# A Nanobody on the Strand Face of a MoaD/ThiS Family Protein

The target is a MoaD/ThiS family protein from Candidatus Methanosuratincola sp., and the binder is a nanobody. Families of this kind include small ubiquitin-like sulfur carriers.

Target sequence: MKVRVTYMAVLRGVSEIPEREIEFNGSTLGDLVEFLRATEPAALKSRMFDESSRMRADIVVFINDADSMLTGGMAAPLKDGDEVVFLPSVHGG

Starting nanobody sequence: QVQLVESGGGLVQAGGSLRLSCAASGSISHIYSMGWYRQAPGKQRELVAAIISGRILYYADSVKGRFTLSRDNAKNTVYLQMNSLKPEDTAVYYCNVDTDGEYWGQGTQVTVSS

Co-folded model of the target and the binder:
């Protein structure tokens, strides 16, 4: 499936292409996050994932402008053409 | 180049209200987000409220229901209405604009006395 991924705040600053279409095999936010863990550059991964390779708890995710926690968190379903925004709520600068 | 002018901070008693404003000027291209961070001594700078992609309103859990972010698009200005203030809201509040780069105000002190 294909979704549009947007990185915001500090993630945007360390991303080579902070807004792009991502094609991956899966149907949930968790599947997308696993794909990004495997494919993104080290600079982005260090800001997005903790030492246990889990997405950092202070990252808020929006699916089509709605907080993903309202639709299942990592189990939240995705569809082709969905817009997924990653927003860290803590700034390390 | 983008310049941010902040105003509205100060000293207030617990339960009181303040309104922060931040006006952005200069060579402003596409705005990805506008909003407010805050930093208390010894803590990380945390996002308080933001308008993202011109439509998504984010609020930190600690301020939901008490703070309201609004924007005047004609003036490229954001406002943070801060009601029911608590001593834990004491911090330096920084305006932040993410456009062709990340820009910050100099910060405005908010002090909430008990």
């Amino acid at each position: 499936m294909k979704v549009r991924v947007t990185y915001m705040a500090v993630l945007r600053g360390v991303s080579e292409i902070p807004e792009r279409e991502i094609e991956f095999n899966g149907s949930t936010l968790g599947d997308l996050v696993e794909f990004l863990r495997a494919t993104e550059p080290a600079a982005l991964k260090s800001r997005m994932f903790d030492e246990s390779s889990r997405m950092r708890a202070d990252i808020v995710v929006f699916i089509n402008d709605a907080d993903s926690m309202l639709t299942g968190g990592m189990a939240a379903p995705l569809k082709d053409g969905d817009e997924v925004v990653f927003l860290p709520s803590v700034h390390g600068g | 180049q983008v310049q941010l002018v902040e105003s509205g901070g100060g000293l207030v008693q617990a339960g009181g209200s303040l309104r922060l404003s931040c006006a952005a000027s200069g060579s402003i291209s596409h705005i990805y987000s506008m909003g407010w961070y805050r930093q208390a001594p010894g803590k990380q700078r945390e996002l308080v409220a933001a308008i993202i992609s011109g439509r998504i309103l984010y609020y930190a859990d600690s301020v939901k229901g008490r703070f309201t972010l609004s924007r005047d698009n004609a003036k490229n200005t954001v406002y943070l209405q801060m009601n029911s203030l608590k001593p834990e809201d004491t911090a330096v509040y920084y305006c932040n604009v993410d456009t062709d780069g990340e820009y910050w105000g100099q910060g405005t002190q908010v002090t909430v006395s008990s």

Structures and outcomes alike are computed: the effect of each swap is inferred from a structure prediction model's interface score, not measured. Numbering is sequential along each chain, not an antibody scheme.

The site on the target has three parts. Its middle is a greasy strand surface, with M8, F62, V85 and L87. Around that lie charged residues: R12 on a helix, E19 and E83 on strands, and D65 in a loop. The third part is the loop from S89 to G92.

In the starting model, the nanobody's framework holds the loop. Y37 and W104 lie against target H91, Q44 meets V90, and R45 and L47 pair backbone to backbone with H91 and S89. CDR2 covers the greasy strands through I52, I56 and Y58, while its R55 forms salt bridges with D65 and E83. Y32 in CDR1 and D98 in CDR3 both reach R12, and E102 hydrogen-bonds to H91.

Each round swaps one or more residues in the parent sequence, meaning the best design so far. Only a variant that is superior by the score becomes the next parent.

## Round 1: D98E

D98 sits in CDR3, where its acid group forms a salt bridge with target R12. The swap keeps the negative charge and lengthens the side chain by one carbon.

It is predicted to be harmless, with no clear gain, and the parent sequence stands. E98 still rests against R12, but now hydrogen-bonds to the backbone of A9. One polar contact seems to stand in for another.

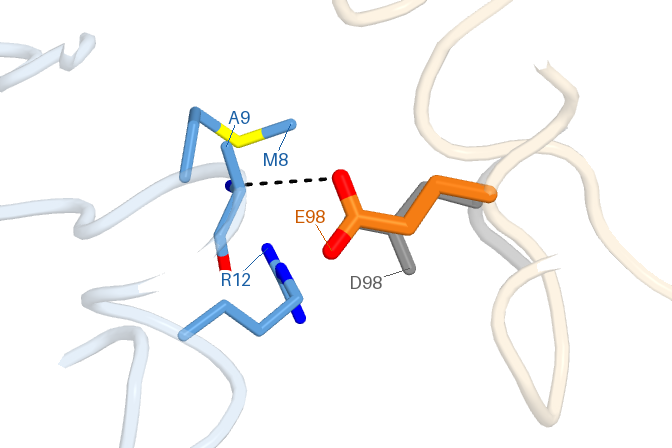
D98E beside target residues M8, A9 and R12, with the old side chain gray, the new one orange and the target's residues blue. Each close-up shows one of several predicted models, with close polar atoms joined by dashes; the text counts only contacts that most of the models share.

## Round 2: I56Y/Y58L

Both residues are in CDR2, over the strands. I56 lies on target F62 and D65, and Y58 on F62 and L87. One swap puts an aromatic ring where there was a branched aliphatic chain; the other does the reverse.

Together they are predicted to impair binding, and neither is kept. The model gives no trustworthy placement for the pair, so there are no new contacts to read. Exchanging the two shapes may spoil the fit over F62, but the round cannot say which swap matters more.

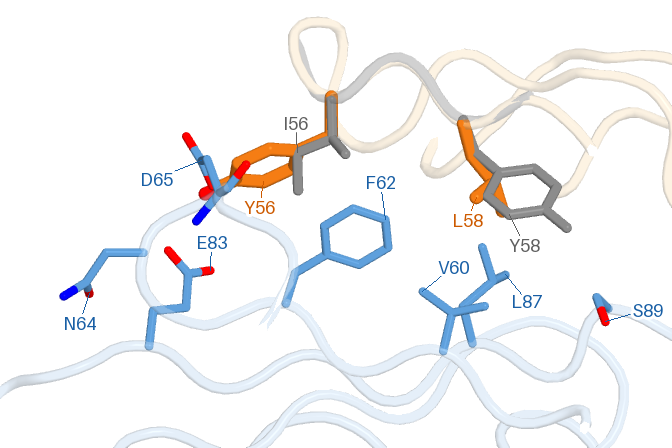
I56Y/Y58L laid onto the parent's pose, near target residues F62, D65 and L87.

## Round 3: S33A

S33 in CDR1 makes only a glancing contact with target M8. Alanine removes its hydroxyl and changes little else.

By the score, the variant and its parent are level, so S33 stays. A33 has no lasting contact with the target. Little was at stake here, which probably explains the result.

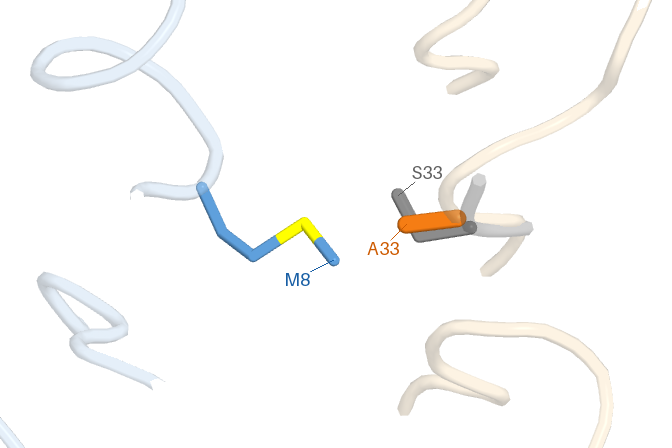
S33A near target residue M8.

## Round 4: I52V/R55Y

I52 in CDR2 rests on target M8 and L87, and valine trims it by one carbon. R55 lies along D65 and forms salt bridges with D65 and E83; tyrosine replaces that charge with a ring and a hydroxyl.

The double swap is predicted to improve binding, and both changes enter the parent sequence. V52 keeps M8 but gives up L87. Y55 spreads over N64, D65 and E83 and hydrogen-bonds to E83. Nearby, I56 gains V85, while D98 loses its salt bridge with R12. A broad ring that can also hydrogen-bond may suit this edge better than a flexible charged chain, though the gain belongs to the pair.

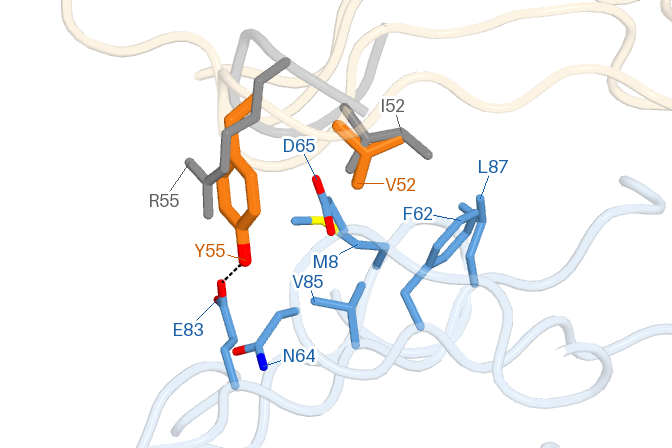
I52V/R55Y among target residues M8, N64, D65, E83 and L87.

## Round 5: D98E

This swap returns in the new parent, where D98 only grazes target A9 and R12.

This time it is superior by the score, and E98 is carried forward. Its side chain hydrogen-bonds to the backbone of A9. The likely reason is reach: glutamate has the same charge on a longer chain.

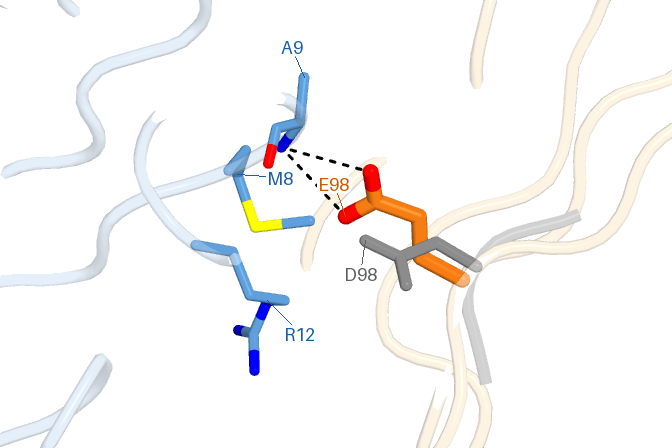
D98E in the new parent, beside target residues M8, A9 and R12.

## Round 6: Y55R/Y58F

Y55 covers target N64, D65 and E83 and hydrogen-bonds to E83. Y58 lies on V60, F62 and L87. The first swap restores the starting arginine; the second removes only a hydroxyl.

The combination is predicted to be very harmful, and the parent is unchanged. No reliable pose emerges, so the contacts cannot explain the drop. Losing the ring at 55 is a plausible contributor, but the two swaps are not separated.

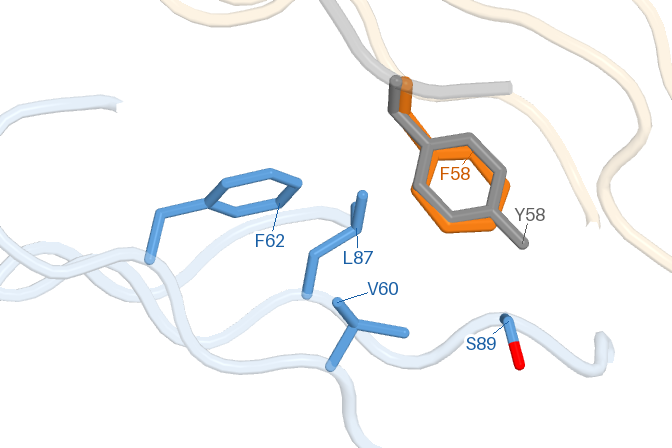
Y58F near target residues V60, F62, L87 and S89.

## Round 7: V52Y/I56Q

V52 rests on target M8, and I56 sits among F62, N64 and V85. Tyrosine is far bulkier than valine, while glutamine is polar where isoleucine is greasy.

Binding is predicted to be severely impaired, and both swaps are dropped. The model commits to no arrangement for them. Added bulk at 52, polarity beside F62 and V85, or both could be to blame.

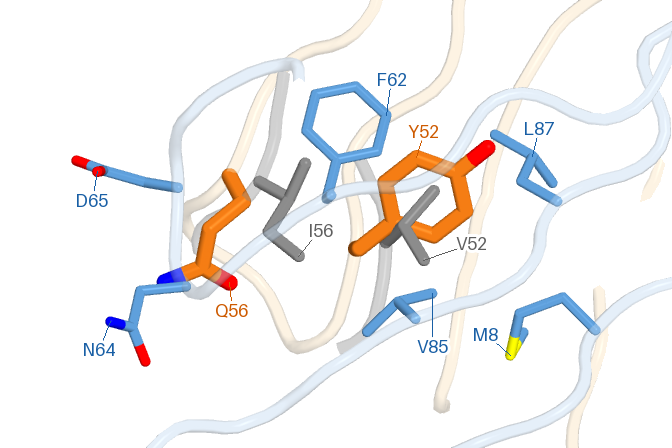
V52Y/I56Q laid onto the parent's pose, near target residues M8, F62, N64 and V85.

## Round 8: Y32N

Y32 in CDR1 lies against target R12 and E19. Asparagine is smaller, polar and without a ring.

The change is predicted to be harmless, and Y32 remains. N32 still meets R12 but loses E19, while E98 now leans on R12 as well. That added contact may make up for the smaller side chain.

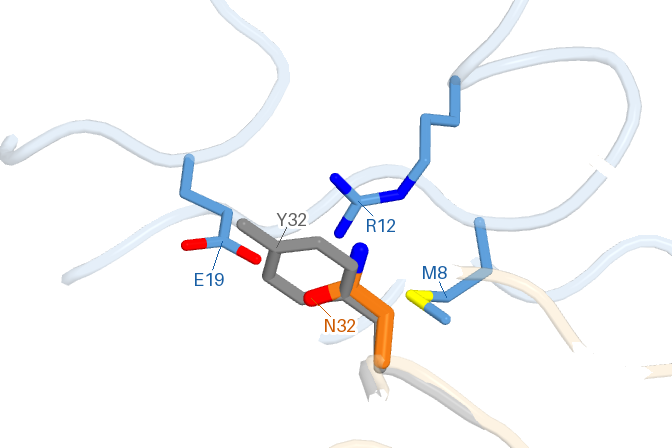
Y32N near target residues M8, R12 and E19.

## Round 9: S53L

S53 in CDR2 hydrogen-bonds to target E83. Leucine cannot do so with its side chain, but offers a much larger greasy surface.

The swap is predicted to be helpful, and L53 joins the parent sequence. It rests on T6, and E98 gains contact with R12. Here, added greasy contact seems to be worth more than the lost hydrogen bond.

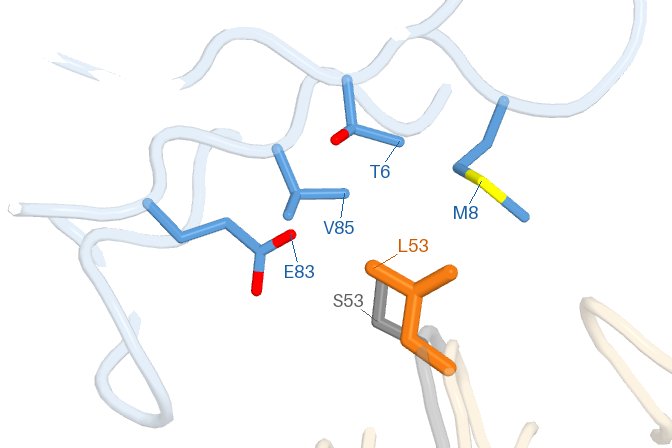
S53L among target residues T6, M8, E83 and V85.

## Round 10: Y55N

Y55 lies over target N64 and D65 and hydrogen-bonds to E83. Asparagine stays polar but is much smaller and has no ring.

Alone, this swap is far inferior by the score, so Y55 stays. N55 just brushes D65, and the hydrogen bond to E83 is gone. L53 picks up V85, while I56 trades V85 for D65. Polarity without the size of the ring appears not to be enough.

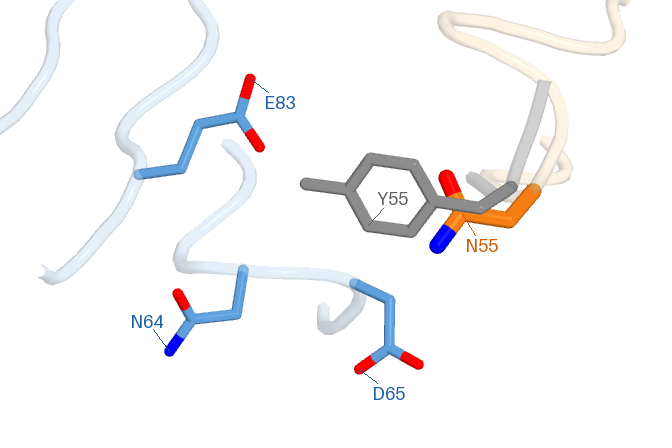
Y55N beside target residues N64, D65 and E83.

## Round 11: Y32K

Y32 now rests on target R12 alone. Lysine brings a positive charge to a spot with R12 on one side and E19 on the other.

The score barely distinguishes the variant from its parent, and Y32 is retained. K32 forms a salt bridge with E19 but also sits close to the like charge of R12. Attraction and repulsion may roughly cancel.

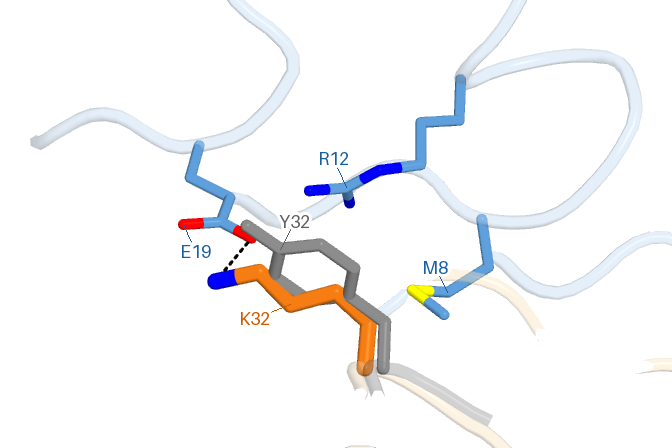
Y32K between target residues R12 and E19, with M8 nearby.

## Round 12: I56Y/E102S

I56 sits among target F62, N64 and V85, while E102 in CDR3 touches H91 only lightly. Tyrosine adds bulk and a ring; serine removes a charge.

The pair is predicted to impair binding badly, and the parent carries on without it. Again the model offers no dependable pose. Crowding at 56 is a reasonable suspicion, since E102 has so little contact to lose, but the swaps were not tested apart.

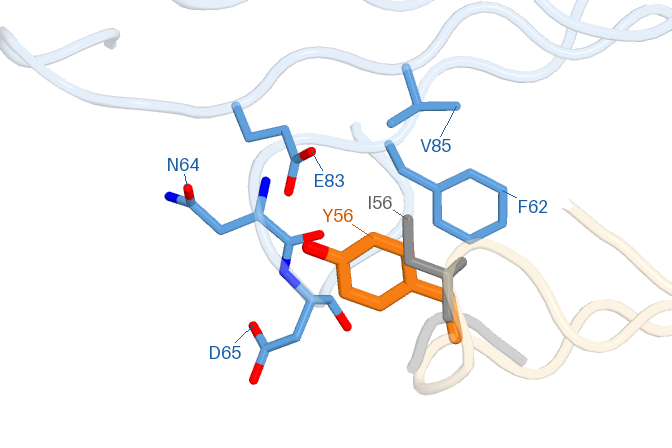
I56Y near target residues F62, N64, D65 and V85.

## Round 13: Y55K/Y58F

Y55 again covers target N64 and D65 and hydrogen-bonds to E83, and Y58 lies on V60, F62 and L87. Lysine trades the ring for a charged chain, and phenylalanine drops a hydroxyl.

Together they are inferior by the score, and neither is adopted. F58 keeps all three of its neighbors. K55 forms a salt bridge with E83 and touches D65, but loses N64. L53 gains M8 and V85, I56 gains D65, and R45 loses its packing on H91. The missing ring at 55 is the likelier cause, though the lost hydroxyl at 58 cannot be excluded.

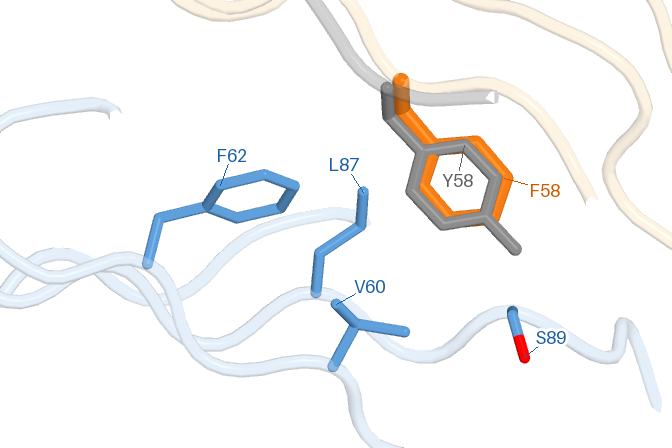
Y58F over target residues V60, F62 and L87.

## Round 14: Y32F

Y32 lies against target R12. Phenylalanine keeps the ring and loses only the hydroxyl.

No real change is predicted, and Y32 stays. F32 rests on R12 just as before. The hydroxyl made no hydrogen bond to the target, so little seems to be lost with it.

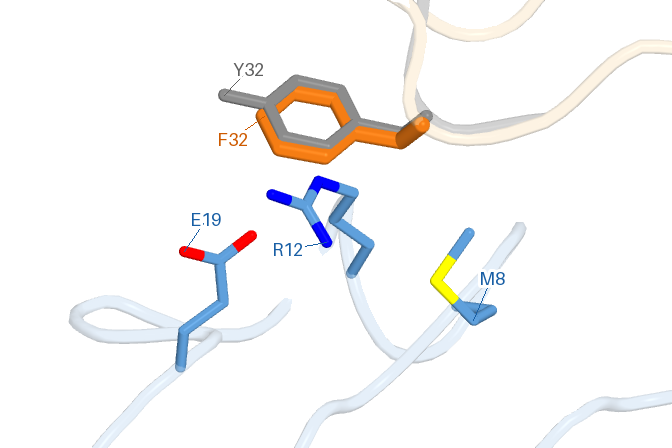
Y32F near target residues M8, R12 and E19.

## Round 15: E102D

E102 makes slight contact with target H91. Aspartate keeps the charge on a shorter chain.

The swap is predicted to be harmless, and E102 is kept. D102 touches H91 just as lightly, which fits the even result.

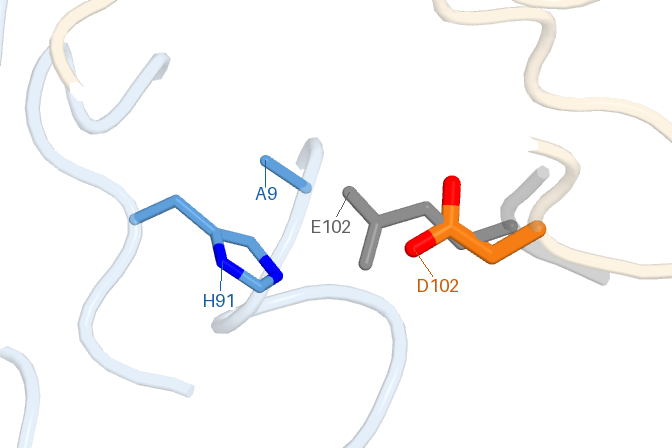
E102D near target residues A9 and H91.

## Round 16: I56V/E98Y

I56 fits among target F62, N64 and V85. E98 hydrogen-bonds to the backbone of A9 and lies against R12. Valine shortens the first by one carbon; tyrosine replaces the second's negative charge with a ring.

This pair is predicted to be very harmful, and the parent sequence is untouched. There is no credible placement to examine. Removing the negative charge facing R12 may be the heavier loss, but valine's share is unknown.

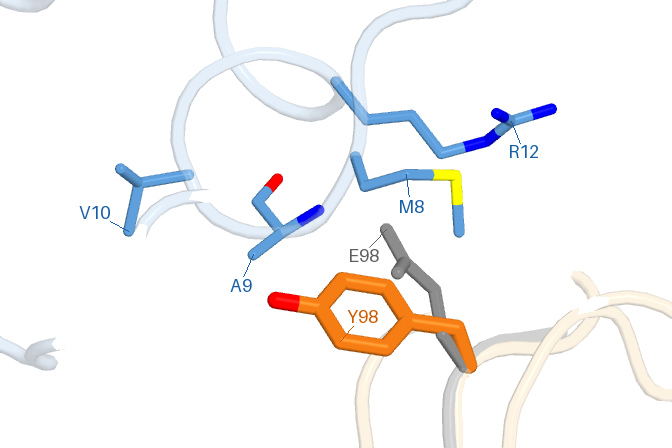
E98Y laid onto the parent's pose, near target residues M8, A9 and R12.

## Round 17: Y32R/D100F

Y32 rests on target R12, while D100 in CDR3 has no lasting contact. Arginine adds length and positive charge; phenylalanine exchanges an acid for a greasy ring.

The pair is predicted to improve binding, and both swaps are carried forward. R32 forms a salt bridge with E19, hydrogen-bonds to the backbone of Y7, and lies along M8, R12 and E19, despite the like charge of R12. F100 hydrogen-bonds to R12 through its own backbone. The new polar contacts of R32 probably help, but the gain cannot be divided between the swaps.

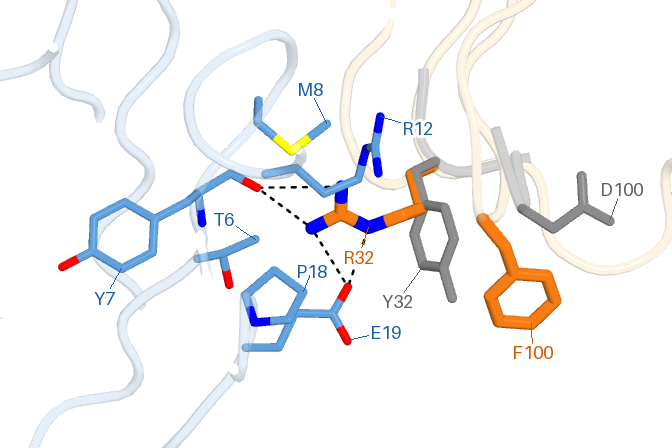
Y32R/D100F among target residues Y7, M8, R12 and E19.

## Round 18: Y58M/E98D

Y58 covers target V60, F62 and L87. E98 hydrogen-bonds to the backbone of A9 and forms a salt bridge with R12. Methionine is greasy but has no ring; aspartate keeps the charge on a shorter chain.

The double swap is far inferior by the score, and neither change is kept. The model finds no convincing pose. Lost ring surface at 58 and lost reach at 98 are both plausible causes.

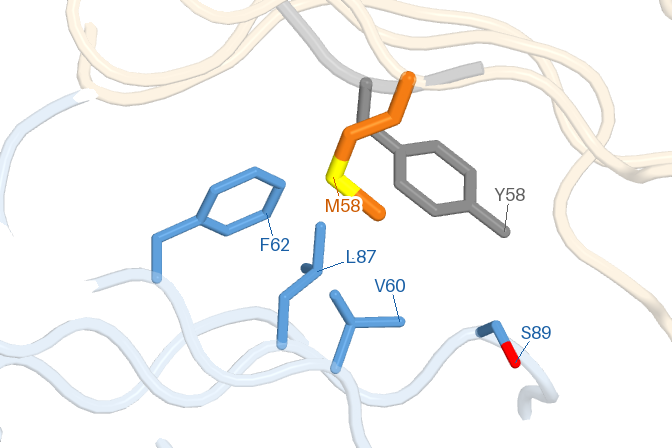
Y58M near target residues V60, F62, L87 and S89.

## The final sequence

The best design is the parent from round 17, which carries Y32R, I52V, S53L, R55Y, D98E and D100F. It is predicted to bind far better than the starting nanobody, and its modelled interface is confident.

Final nanobody sequence: QVQLVESGGGLVQAGGSLRLSCAASGSISHIRSMGWYRQAPGKQRELVAAIVLGYILYYADSVKGRFTLSRDNAKNTVYLQMNSLKPEDTAVYYCNVETFGEYWGQGTQVTVSS

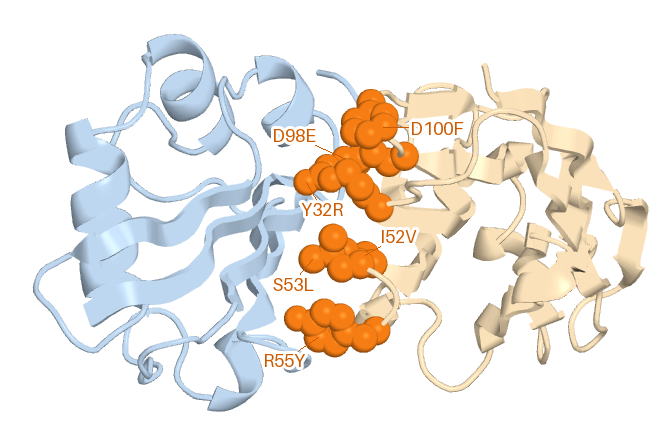
The whole final complex, with the target pale blue, the binder pale orange, and the side chains that differ from the start shown as orange spheres.

## What this target wants from a binder

The predictions favor a CDR2 that lays greasy and aromatic side chains over the target's strands. Position 55 has the clearest lesson: tyrosine, covering N64 and D65 and hydrogen-bonding to E83. Asparagine alone is far worse there, and arginine and lysine fare badly in company with Y58F. At 53, leucine beats serine on its own. Small V52 belongs to a winning pair, and bulky tyrosine there to a losing one.

At 56 and 58, the safest course is to keep isoleucine and tyrosine. Every variant that changes either one scores worse, but always alongside another swap, so their separate worth is unproven.

Facing R12 and A9, position 98 wants a negative charge with reach. Glutamate is level with aspartate in one background and better in another, and the pair that puts tyrosine there does badly. Position 32 is tolerant: asparagine, lysine and phenylalanine all match tyrosine. Arginine succeeds there, but only as tested with F100. Positions 33 and 102 accept the mild swaps S33A and E102D.

The framework contacts with the loop from S89 to H91 were never altered. They persist in the final model, and keeping them is prudent rather than proven. What the predictions advise against is shrinking the side chain at 55, and, more tentatively, adding polarity or bulk at 56 or giving up the acid at 98.